Side-chain preferences of a minibinder against a bacterial cytosolic protein

The site on this bacterial cytosolic protein poses a mixed chemical problem. Nonpolar helical surface lies beside a run of lysines and arginines, so a binder has to displace water from one while accommodating the charges of the other. The binder is a helical protein of 92 residues. All structures here are computed, and every outcome is inferred from them rather than measured.

Target, possibly one domain of the full protein: MLNIEKIEDLSREQLIELLNIYAKNWLAHDGCWFLSIEEVEGIEKAMDYDREAWRKFTVVEAKRLIDFLQLGENSGIEGLAKALKFRLYSTLNEDKVEIIDEKTIRYYVKTCRVQAARRKKGLKDFPCKSVGIVEYSYFAKTIDDRFETKCLSCPPDINDNDYYCIWEFKLNLLKNHNLDII

Starting binder: GSRERRAVSRIFEAMARRTRNSAMKERAERAIERIESGDMTIEEELRELRRQLMMLDLEMDDDDDEDEVFEALARAAGMTPDELRRFLAEAQ

Each variant is made from, and compared with, the working design, meaning the best so far. Mutations are always in the binder.

S37A/D57F/Q92N replaces S37, which has no steady target contact, D57, which forms a salt bridge with target K121, and Q92, which hydrogen-bonds to the target backbone at G122 and K124. The variant ranks lower. No reliable pose is obtained, so the loss of these polar contacts is only a possible cause.

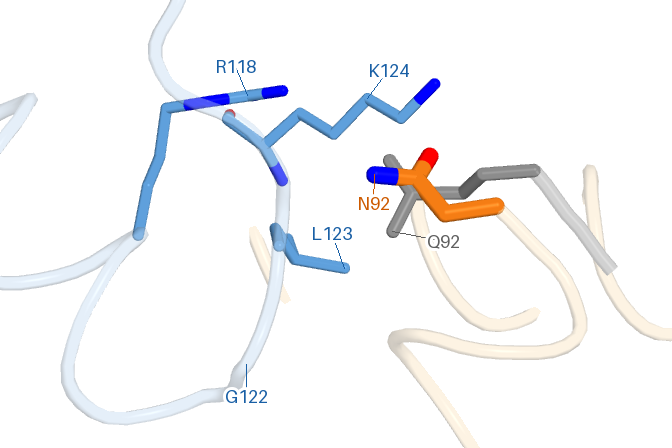
Q92N near target R118, G122, L123 and K124, with the old side chain gray, the new one orange and target residues blue. Each close-up shows one of several predicted models, with close polar atoms joined by dashes; the description keeps to bonds found in a majority of the models.

In R50E/R51Y/E66H, the original R50 and R51 lie against target L123 and E39 respectively, and E66 pairs with target K120. Predicted binding is essentially unchanged, and the starting design stays. E50 pairs with target R118 and Y51 rests on target L35, but H66 makes no steady contact, so gains and losses may cancel.

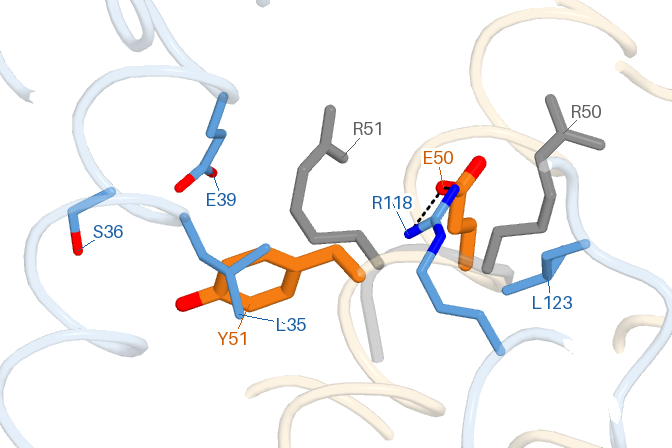
R50E and R51Y with target L35, S36, E39, R118 and L123.

L53Q/M60N puts amides in place of L53, which leans on target K121, and M60, which has a backbone hydrogen bond with target R113. It comes out behind in the prediction and cannot be placed with confidence. Glutamine may suit the hydrocarbon stem of the lysine less well than leucine, though the mutations are not tested separately.

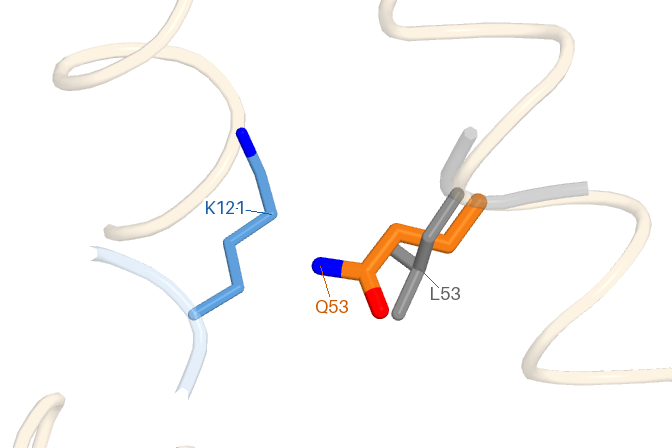
L53Q beside target K121.

R50N/D57E/Q92R alters the residues that meet target L123, K121 and the G122–K124 loop, respectively. Predicted binding is reduced, and the pose is uncertain. An arginine near target K124 could be repelled, but either other mutation may be responsible.

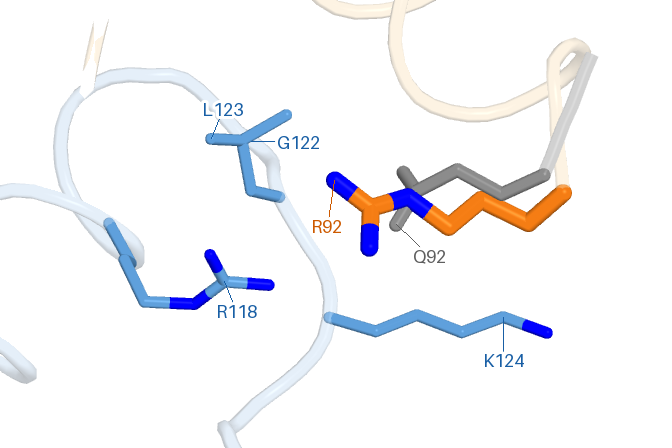
Q92R near target R118, G122, L123 and K124.

D61Y/Q92I replaces D61, which has a backbone hydrogen bond with target R113, and the glutamine bonded to the target loop. The variant ranks about level and is not kept. Y61 retains the backbone bond and lies against target K24, L27 and R113, while I92 only grazes target K124. The new packing, and a new hydrogen bond from binder E90 to the backbone of target K124, may offset the loss of the glutamine.

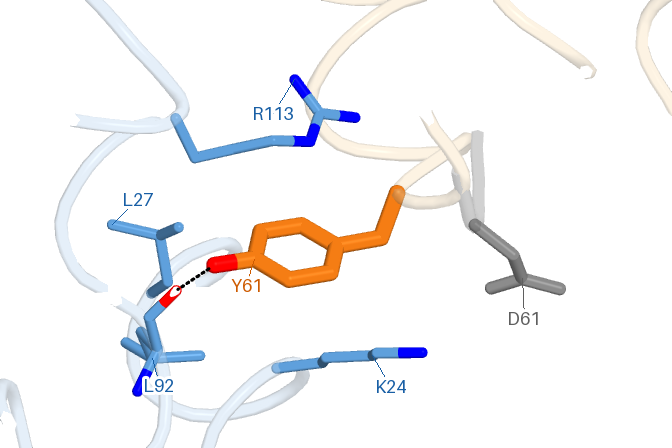
D61Y with target K24, L27, L92 and R113.

D57K alone reverses the charge of the helix 3 residue paired with target K121. It ranks lower, with no dependable pose. The likely reason is that a salt bridge gives way to repulsion beside target K121 and R118.

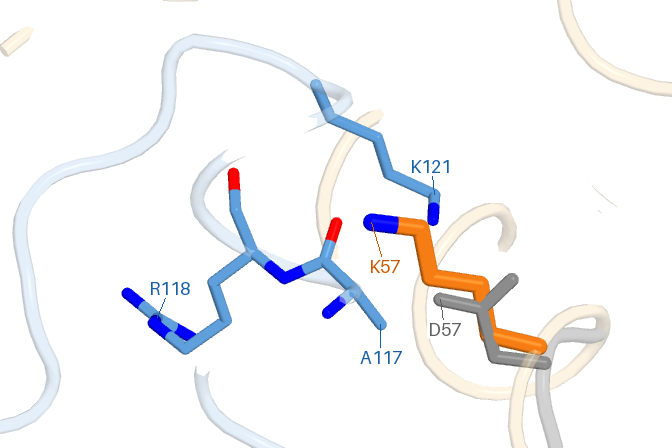
D57K overlaid on the working design's pose, with target A117, R118 and K121.

L58Y/L88I changes L58, which sits on target A28, G31 and C32, and L88 in helix 5, which only brushes target K121 and L123. Predicted binding is improved, and this becomes the working design. Y58 spans target L27, A28, G31 and L35, and I88 settles against target L123. The small alanine and glycine probably leave room on the target helix for a flat ring, although I88 may share the credit.

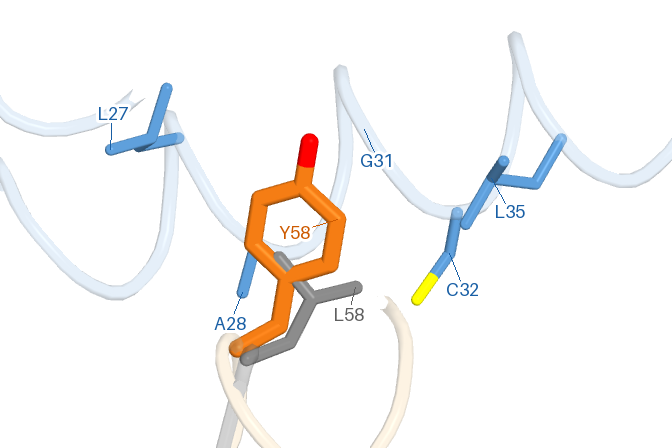
L58Y with target L27, A28, G31, C32 and L35.

R17E/D57M/E66D alters R17, which has no steady contact, along with the acidic partners of target K121 (D57) and K120 (E66). The variant ranks far higher and is carried forward. M57 lies on target V114 and A117, D66 takes over the salt bridge with target K121, and binder D67 pairs with target K120. The combination appears to cover more nonpolar surface while keeping the lysines paired, but no mutation is isolated.

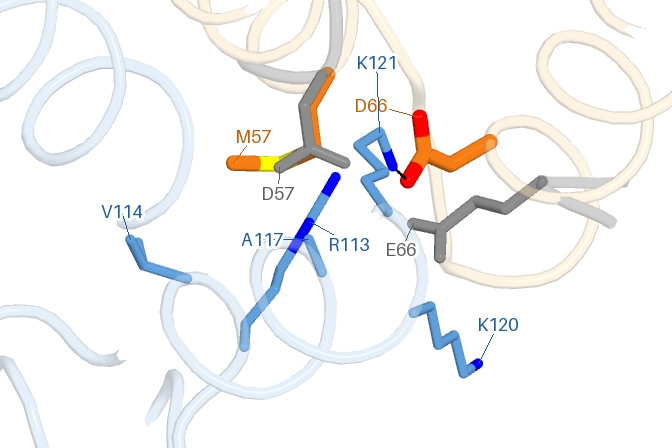
D57M and E66D with target R113, V114, A117, K120 and K121.

E48H/R50G/E90L removes an acid close to target E39, the arginine resting on target L123, and a glutamate with no steady contact. It comes out ahead in the prediction and becomes the working design. H48 and G50 make only glancing contact and L90 nothing steady, but binder M54 now reaches target A117 and binder M55 reaches target L35. Relief of repulsion near target E39, or a closer fit of helix 3, could explain the gain.

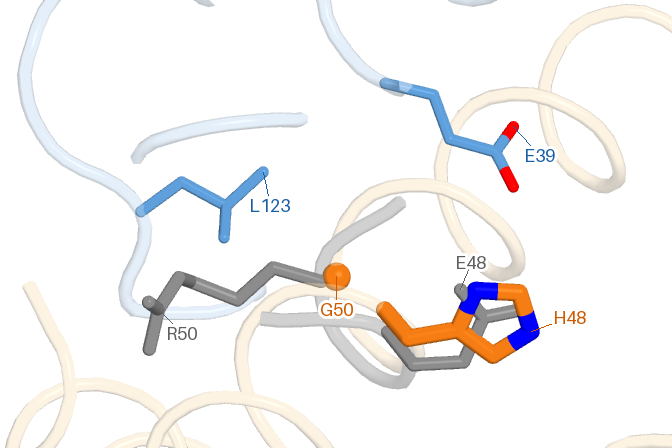
R50G and E48H with target E39 and L123.

E45S replaces a helix 3 glutamate that has no steady contact with the target. The variant ranks higher and is adopted. S45 makes no lasting contact either, but binder R51 gains a salt bridge with target E39. Removing a negative charge may favor that pairing indirectly.

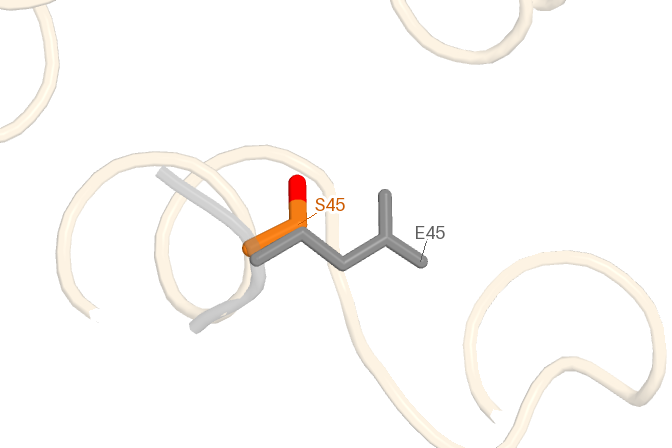
E45S, with no target residue close enough to be drawn.

E33R/E68R/A74V changes positions in helices 2 and 4, none in steady contact with the target. Predicted binding is reduced. The new residues also stay off the interface, and the contact shifts elsewhere do not explain the result. Added positive charge may be unfavorable against this basic site.

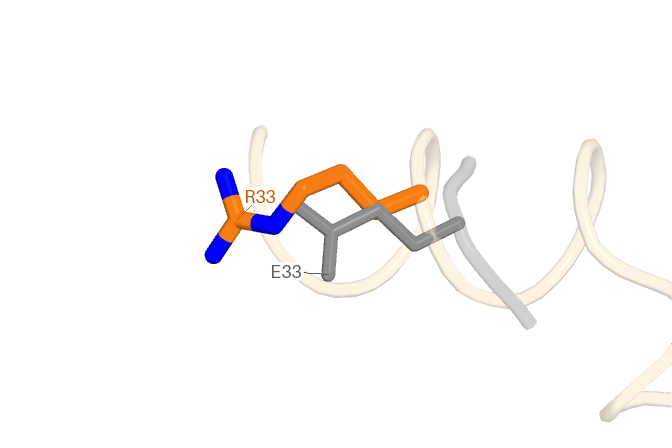
E33R, with no target residue within drawing range.

Y58R/D61A/D67K replaces the tyrosine on the target's nonpolar patch, D61, which now has a backbone hydrogen bond with target K24, and D67, the partner of target K120. It falls far behind in the prediction and yields no trustworthy pose. A charge on nonpolar surface and a lysine facing a lysine are both plausible costs.

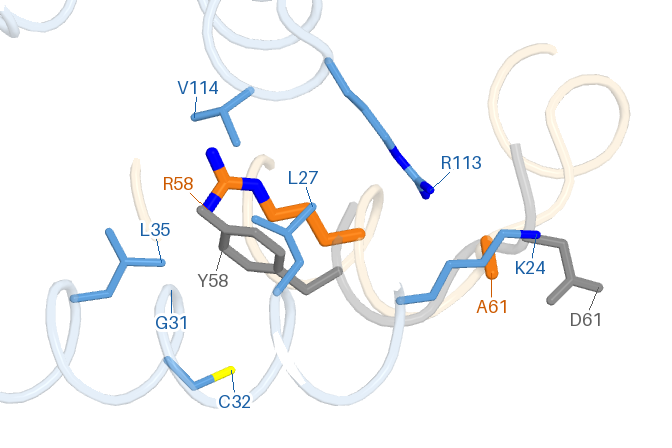
Y58R and D61A overlaid on the working design's pose, with target K24, L27, G31, C32, L35, R113 and V114.

G50L/D66K enlarges the glycine that skims target L123 and reverses the charge paired with target K121. Predicted binding is greatly reduced, and the binder's placement is uncertain. Repulsion at position 66 would fit the earlier variants, in which an acid or a largely neutral histidine is tolerated. Leucine may contribute, but bulk alone is a weak explanation because arginine and glutamate both fit at position 50 in earlier designs.

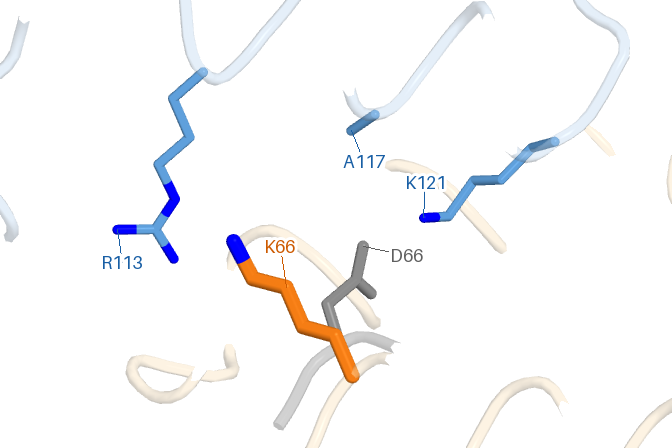
D66K overlaid on the working design's pose, with target R113, A117 and K121.

M55V shortens the helix 3 side chain that lies against target L35. The variant ranks lower. V55 scarcely reaches that leucine, and the salt bridge between binder R51 and target E39 is lost. The position seems to need more reach than a short, branched side chain offers.

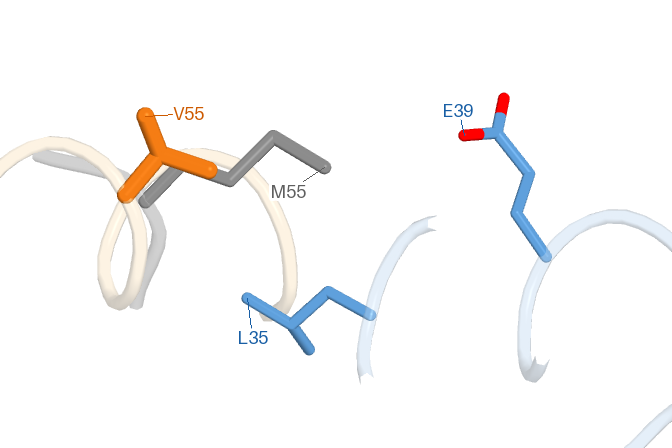
M55V with target L35 and E39.

M55V/L73A combines the same mutation opposite target L35 with truncation of L73, a helix 4 residue without steady target contact. It comes out behind the working design in the prediction. The losses seen with M55V recur, and binder Q92 also loses its hydrogen bond to the backbone of target K124. The valine may be enough to explain the result, so the effect of L73A is unresolved.

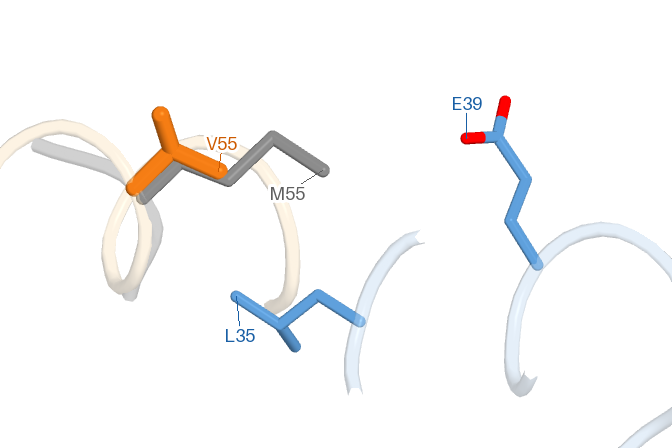
M55V in the M55V/L73A variant, with target L35 and E39.

The best design overall carries R17E/E45S/E48H/R50G/D57M/L58Y/E66D/L88I/E90L. It ranks far higher than the start, and its interface is predicted with confidence.

Final binder: GSRERRAVSRIFEAMAERTRNSAMKERAERAIERIESGDMTIEESLRHLGRQLMMLMYEMDDDDDDDEVFEALARAAGMTPDELRRFIALAQ

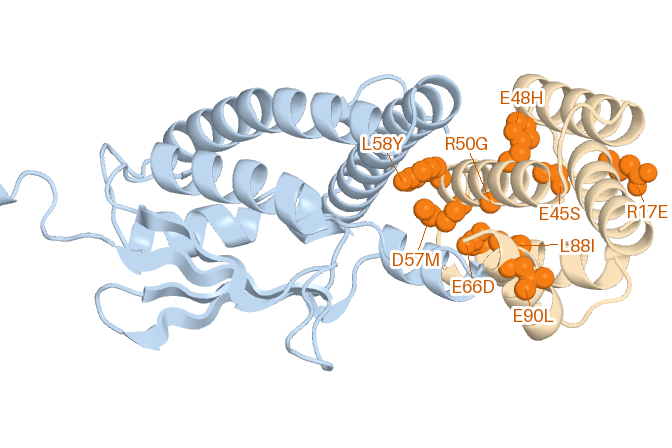
The final complex, with the target pale blue, the binder pale orange and side chains that differ from the start as orange spheres.

Against this target, the predictions favor a nonpolar center on binder helix 3. Tyrosine at 58 covers target L27, A28, G31, L35 and V114. Methionines at 54 and 57 lie over target V114 and A117, and a long side chain at 55 reaches target L35. Binder L53, F70 and I88 give target K121 nonpolar surroundings.

Around this center they favor complementary charge, with acids at 66 and 67 for target K121 and K120, arginines at 27 and 51 for target E39, and no acid at 45 or, less certainly, 48. Binder M60 and D61 add backbone hydrogen bonds with target R113 and K24. Glutamine at 92 holds the target loop, though it appears replaceable when other contacts compensate.

Single mutations show that the predictions disfavor lysine at 57 and valine at 55. Combined mutations also argue, less directly, against positive charge at 58, 66 or 67, against amides at 53 and 60 together, and against turning acids outside the interface into arginines.